How does an antibody grip a helical surface where greasy side chains lie among lysines and a glutamate? Covering nonpolar atoms usually pays, but covering a charge without offering it a partner is costly. The target that poses this problem is a nucleotidyltransferase family protein from Helicobacter, or possibly one domain of it.

Target sequence: MRSELYLAYQKTTKGREMTTEQNNILSYLAVLKPELEKVGVTKLGLFGSYAKGNTHHNSDIDIVYEIDFDRFKNTIGGGFKYLVFFDKLQQQIQQQFNTDVDLCDASSMPLDKKETLLQGAIYV

Starting antibody Fv: VH: EVQLVQSGAEVKKPGSSVKVSCKASGGLFGVLAISWVRQAPGQGLEWMGGIDLLNDTTNYAQKFQGRVTITADESTSTAYMELSSLRSEDTAVYYCARQFNLSGGFNIWGQGTLVTVSS VL: NFMLTQPHSVSESPGKTVTISCTRSSGSIGSNYVYWYQQRPGSAPTTVIYRDTTRPSGVPDRFSGSIDSSSNSASLTISGLKTEDEADYYCQSYDDSLESVVFGGGTKLTVL

Backbone model:
Amino acid sequence: MRSELYLAYQKTTKGREMTTEQNNILSYLAVLKPELEKVGVTKLGLFGSYAKGNTHHNSDIDIVYEIDFDRFKNTIGGGFKYLVFFDKLQQQIQQQFNTDVDLCDASSMPLDKKETLLQGAIYV
Amino acid sequence: EVQLVQSGAEVKKPGSSVKVSCKASGGLFGVLAISWVRQAPGQGLEWMGGIDLLNDTTNYAQKFQGRVTITADESTSTAYMELSSLRSEDTAVYYCARQFNLSGGFNIWGQGTLVTVSS
Amino acid sequence: NFMLTQPHSVSESPGKTVTISCTRSSGSIGSNYVYWYQQRPGSAPTTVIYRDTTRPSGVPDRFSGSIDSSSNSASLTISGLKTEDEADYYCQSYDDSLESVVFGGGTKLTVL
């Protein structure tokens, strides 16, 4: 299911070929996704310049997620543990790609903001 | 798939130390917990201790306090267990296993490392 | 500081149902979740029940877990027994006062 949706999305953007870097990032997020689902992450995706394929030397990898906080609290814990968890996750992804990463929690983002700020996002 | 891959079997003399490694192959590392569990031949599972990488804390079973040291290197996604002052009754298979936190269950197990202590 | 006591061995025929008990010696079984592991000879353990009653993905629905507060115990029930279920089974919980994981002594299941 997930692989078919990912491939269908790739075909939709095939007019511009996906870069090797985009594929590497998306493949890594696809490995993390089942793990993150166990702690309550419901959506995980790439957005911004890396999703659009128009990066430059100092571009950050912009990653969006949505999370069920009750599930997170019941597995990892609540309060400051949420902040430390996602800070460490950001560090892990930064180490993987040797590139700055920005994690965006879109769980409470209004739909109109999602349509403007997350345009072109590729979800795994 | 996410795996925990441990270092190879070791043969040790009494009084020496052993350090076993446990590398996470893919998946989350620095936000979860890793414990060490041993199993002597024909015996049950025995928890030795664990490290919670999210909270940067380490717990040890009372039996092993003072002899076991559990560490991790987040840059290599590798946990370590060092057991000192080895005795023949320390002969066992040593497993690393991953938890969401130190009070939880184990969701992934390493393949085990046989440590044999003999003169 | 408590112990988890399991029967040393159990046996039952293919197609039948077996229940493996895990009795907590002091304090309430309900104070922390109970987990169950299957270990075949020569292999690392694998989880068959987590958080008292939940099956991980890929574990057959003939495996179930339960808690009985009146006997202060947890149980692993395996219905429709298959020869491949022959293994050692361990329960596990957590001792808050010692900040330590506690395993049961293990149960050898024989399918005859």

Every structure here is computed, and every verdict on binding comes from a prediction about the interface, with nothing measured. Residues are numbered sequentially along each chain, not by an antibody scheme, and the antibody's are marked heavy or light. Each round edits the parent, the best design so far, and is judged against it.

## Round 1

Heavy Gly30, in CDR-H1, only grazes target Lys88 and Gln92. What follows from changing glycine 30 to tyrosine?

The variant ranks far worse and is dropped. It cannot be placed reliably on the target, so no contacts explain the loss.

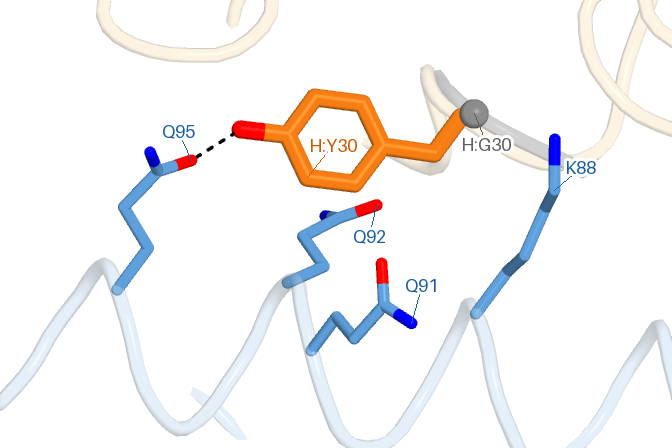
Heavy glycine 30 (gray) to tyrosine (orange), with target Lys88, Gln91, Gln92 and Gln95 (blue). Here and below, any dashes link polar atoms that lie close in one sampled model; the discussion ignores those that don't recur across predictions.

## Round 2

Heavy Leu28, in the same loop, rests against target Glu35 and Leu36. How does leucine 28 to tyrosine fare?

Predicted affinity decreases sharply, and leucine stays. With no trustworthy model of the complex, it is only a guess that the ring is too bulky or its hydroxyl too polar.

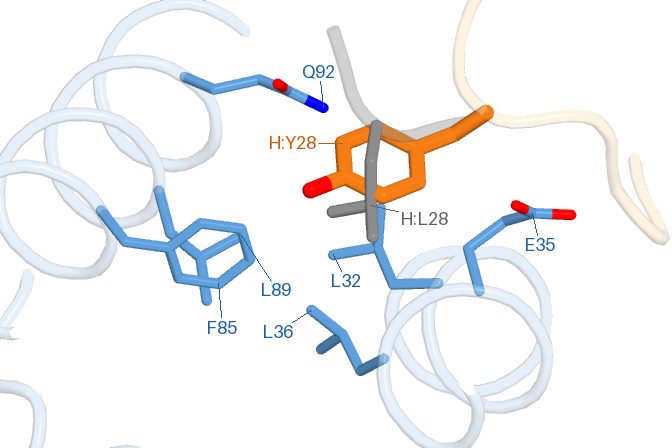
Heavy leucine 28 to tyrosine, with target Leu32, Glu35, Leu36 and Phe85.

## Round 3

Heavy Leu32 in CDR-H1 just reaches target Ile76, heavy Asn101 in CDR-H3 hydrogen-bonds to the backbone of target Thr75, and light Glu99 has no lasting contact. What comes of combining heavy leucine 32 to phenylalanine, heavy asparagine 101 to threonine and light glutamate 99 to asparagine?

The combination is strongly favored by the calculation and becomes the parent. Heavy Phe32 lies against target Val39, Ile76 and Phe85, heavy Thr101 trades the hydrogen bond for packing with target Ile76, and light Asn99 remains unengaged. Heavy Leu28 also exchanges target Glu35 for target Leu32, and heavy Phe100 exchanges target Ile76 for Thr75. Better coverage of a nonpolar patch is a likely reason, but this round cannot divide the credit.

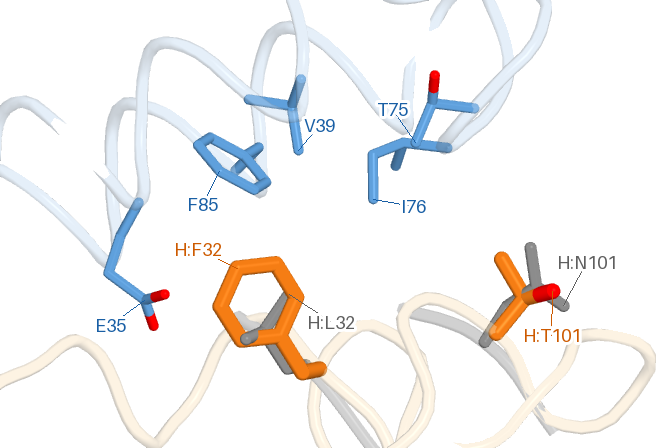
Heavy leucine 32 to phenylalanine and asparagine 101 to threonine, with target Val39, Thr75, Ile76 and Phe85.

## Round 4

Heavy Arg98, in CDR-H3, forms a salt bridge with target Glu35 but sits near the like charge of target Lys38. What does arginine 98 to tyrosine do?

It is predicted to be highly deleterious, so the parent stands. The bound arrangement is too uncertain to read, though tyrosine lacks the charge that the salt bridge needs.

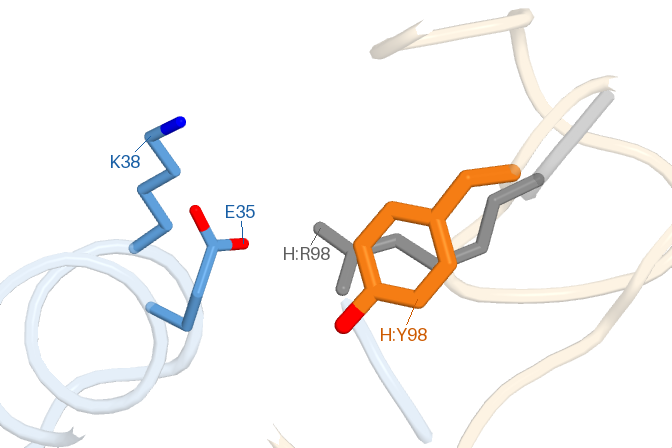
Heavy arginine 98 to tyrosine, with target Glu35 and Lys38.

## Round 5

Heavy Leu28 now nestles against target Leu32 and Leu36. What is the effect of leucine 28 to glutamine?

This edit is predicted to impair binding severely and is discarded. No dependable complex emerges. Glutamine is close to leucine in size, so this result and the one for tyrosine suggest that the two target leucines prefer a purely nonpolar neighbor.

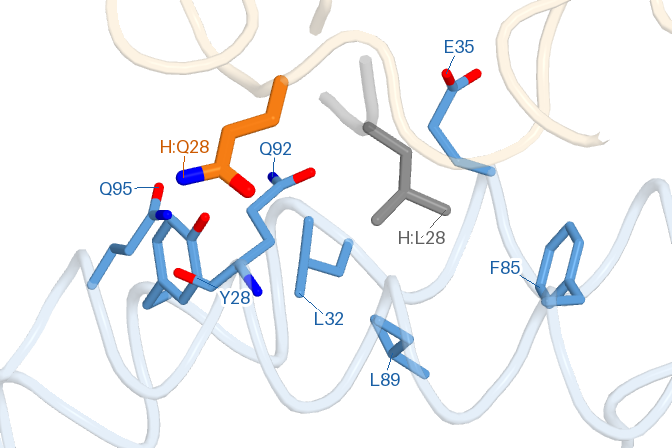
Heavy leucine 28 to glutamine, overlaid on the parent's pose, with target Leu32, Glu35, Phe85 and Leu89.

## Round 6

Heavy Asn55, in CDR-H2, makes glancing contact with target Lys81. Where does asparagine 55 to methionine rank?

It ranks better and is carried forward. Heavy Met55 lies along target Phe80 and Lys81. Its longer, flexible side chain probably suits both the aromatic ring and the hydrocarbon stem of the lysine.

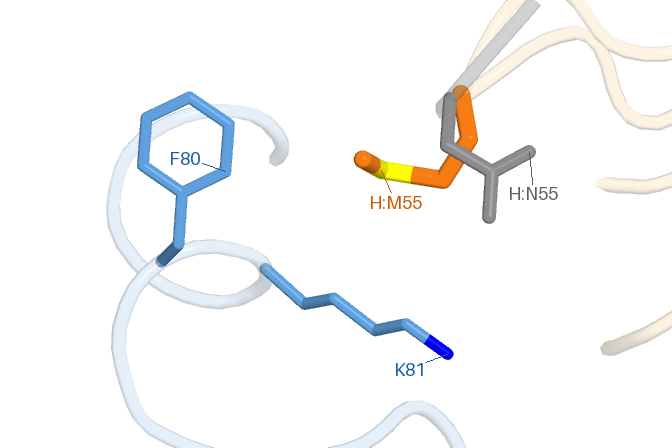
Heavy asparagine 55 to methionine, with target Phe80 and Lys81.

## Round 7

In this parent, heavy Phe32 contacts target Val39 and Ile76. What happens on reverting phenylalanine 32 to leucine?

Predicted affinity decreases, and phenylalanine is kept. Leucine scarcely reaches target Ile76, while heavy Leu28 returns from target Leu32 to Glu35 and heavy Phe100 regains target Ile76. The reversal isolates one edit of round 3 and indicates that the ring contributes, probably through its greater reach.

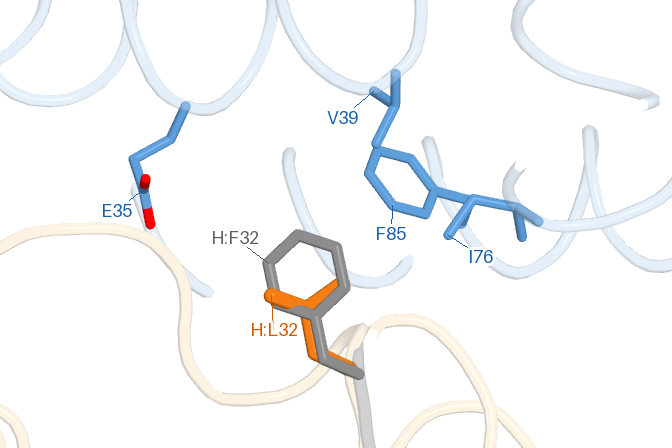
Heavy phenylalanine 32 to leucine, with target Val39, Ile76 and Phe85.

## Round 8

Heavy Phe100, in CDR-H3, presses against target Lys38, Val39 and Thr75. How does the interface take phenylalanine 100 to arginine?

The calculation strongly disfavors it, leaving the parent in place. Arginine only brushes target Lys38, and a new backbone hydrogen bond between heavy Leu28 and target Glu35 does not compensate. The likely costs are lost ring packing and a positive charge beside a lysine.

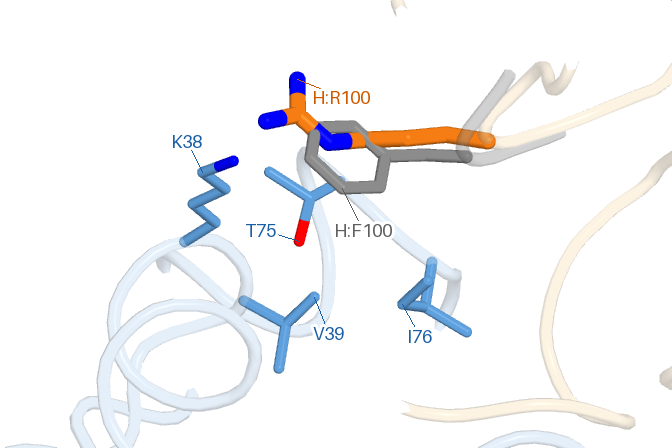
Heavy phenylalanine 100 to arginine, with target Lys38, Val39, Thr75 and Ile76.

## Round 9

Heavy Phe32 still spans target Val39 and Ile76. What about phenylalanine 32 to valine?

Valine ranks worse and is not kept. It holds no steady contact with the target. Among shifts elsewhere, heavy Asp56 gains a salt bridge to target Lys88 and heavy Leu54 loses target Lys81. As with leucine, being nonpolar seems insufficient when the side chain falls short.

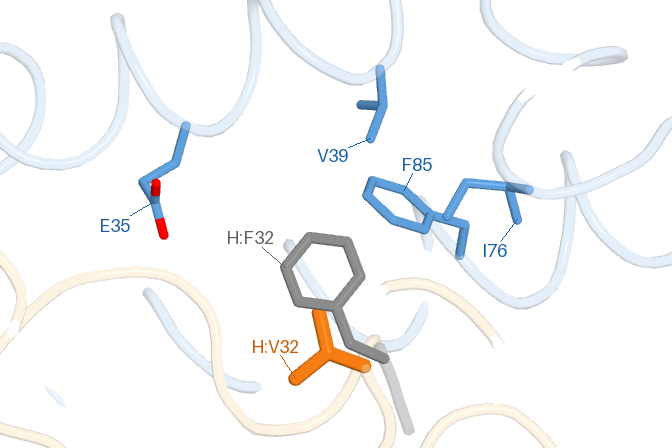
Heavy phenylalanine 32 to valine, with target Val39, Ile76 and Phe85.

## Round 10

Heavy Arg98 remains paired with target Glu35, close to target Lys38. With heavy Met55 now present, how does arginine 98 to tyrosine fare?

Predicted affinity again falls steeply, and arginine stays. This time the model is readable: tyrosine finds no stable partner, although heavy Gly30 gains a backbone hydrogen bond to target Lys88. The salt bridge appears to be worth more than relief from the nearby like charge.

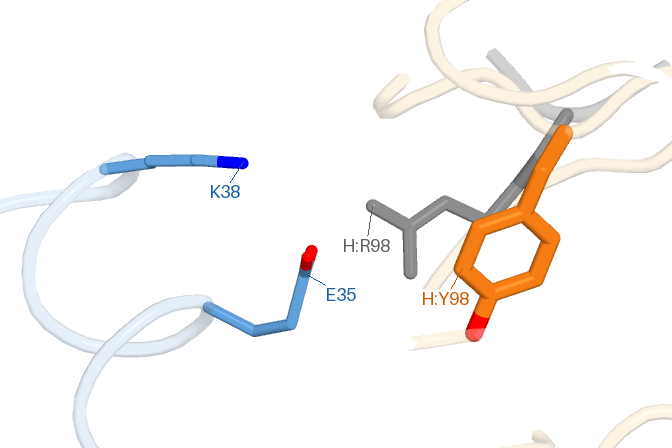
Heavy arginine 98 to tyrosine, with target Glu35 and Lys38.

## Round 11

Heavy Gly26, in CDR-H1, lightly touches target Val31. What results from glycine 26 to lysine?

The edit is predicted to be neutral, and the parent is retained. Lysine does pack against target Val31, but the gain may be offset by the cost of restraining a flexible side chain.

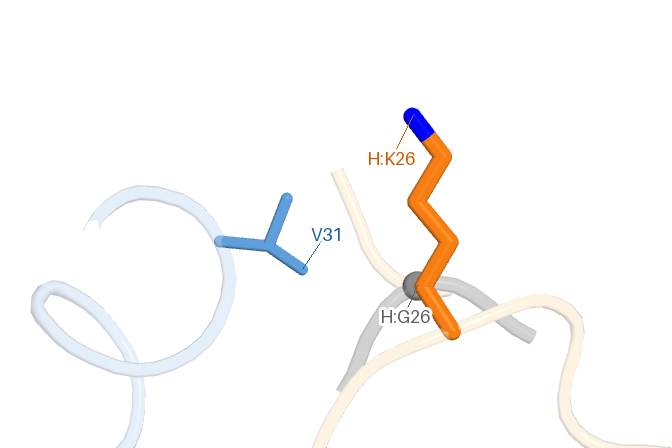
Heavy glycine 26 to lysine, with target Val31.

## Round 12

Heavy Leu54, in CDR-H2, sits among target Lys81, Val84 and Phe85. How does leucine 54 to tyrosine compare?

It ranks far worse and is set aside. Tyrosine keeps target Val84 but swaps the other two for Ile76 and Lys88. Heavy Phe32 also loses target Val39, and heavy Met55 loses target Lys81. The larger ring probably fits poorly and disturbs the packing around it.

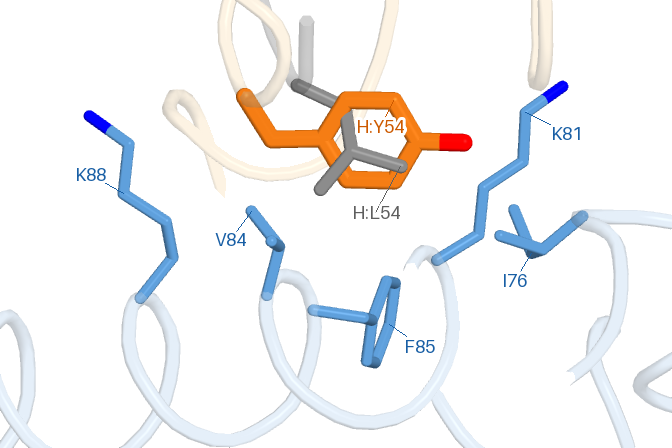
Heavy leucine 54 to tyrosine, with target Ile76, Lys81, Val84, Phe85 and Lys88.

## Round 13

Heavy Gly30 now skims only target Lys88. What does glycine 30 to tyrosine do in this parent?

It is predicted to be deleterious, by a smaller margin than in round 1, and glycine remains. The ring lies on target Lys88 and Gln92, and heavy Leu28 picks up target Glu35. However, heavy Phe29 loses its backbone hydrogen bond to target Gln92, and heavy Val31 loses target Lys88. Glycine may leave the room or flexibility that its neighbors need.

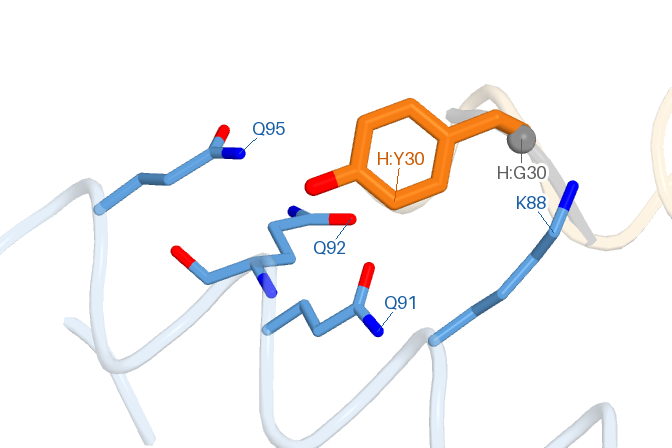
Heavy glycine 30 to tyrosine, with target Lys88, Gln91, Gln92 and Gln95.

## Round 14

Heavy Asn107, in CDR-H3, has no persistent contact with the target. What follows from asparagine 107 to glutamate?

The edit is predicted to improve binding and is kept. Glutamate packs against target Lys38 and forms a salt bridge with it, which apparently outweighs the like charge of nearby target Glu35. Other gains may help: heavy Leu28 adds packing and a backbone hydrogen bond with target Glu35, and heavy Phe100 recovers target Ile76.

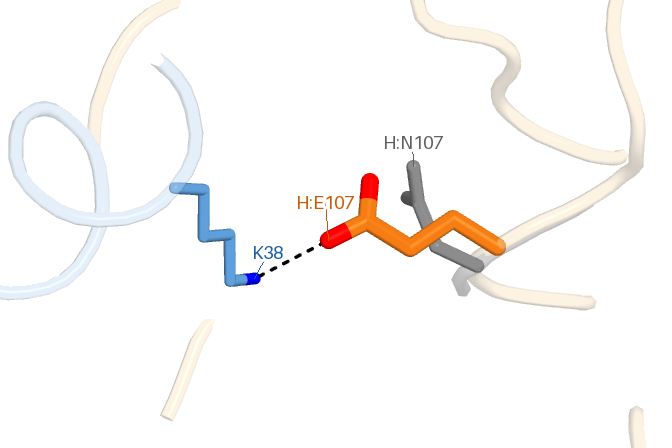
Heavy asparagine 107 to glutamate, with target Lys38.

## What the predictions favor

The best design of the series comes from round 14 and carries heavy Phe32, Met55, Thr101 and Glu107 with light Asn99. It ranks far better than the start, and its interface is modelled with confidence.

Final sequence: VH: EVQLVQSGAEVKKPGSSVKVSCKASGGLFGVFAISWVRQAPGQGLEWMGGIDLLMDTTNYAQKFQGRVTITADESTSTAYMELSSLRSEDTAVYYCARQFTLSGGFEIWGQGTLVTVSS VL: NFMLTQPHSVSESPGKTVTISCTRSSGSIGSNYVYWYQQRPGSAPTTVIYRDTTRPSGVPDRFSGSIDSSSNSASLTISGLKTEDEADYYCQSYDDSLNSVVFGGGTKLTVL

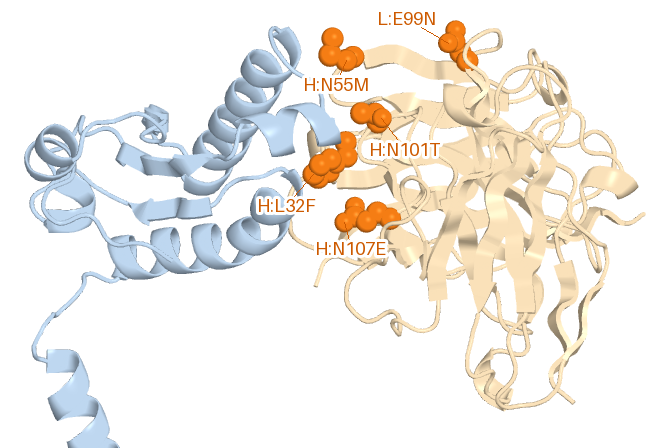
The final complex, with the target pale blue, the antibody pale orange and side chains that differ from the start as orange spheres.

The heavy chain carries nearly all of the modelled interface. On the nonpolar surface, the predictions favor side chains matched in size to each spot: leucine at heavy 28 against target Leu32 and Leu36, phenylalanine at heavy 32 and 100 over target Val39 and Ile76, leucine at heavy 54 against target Val84 and Phe85, and methionine at heavy 55 beside target Phe80 and Lys81.

They also favor opposite partners for the charges, with arginine at heavy 98 for target Glu35 and glutamate at heavy 107 for target Lys38. Heavy Glu74 pairs similarly with target Lys88, but its individual worth is untested, as is that of heavy Thr101 and light Asn99.

The predictions argue against tyrosine at heavy 28, 30, 54 or 98, glutamine at heavy 28, smaller aliphatic side chains at heavy 32, and arginine at heavy 100. A new contact seems most useful when it leaves the neighboring packing and backbone hydrogen bonds intact.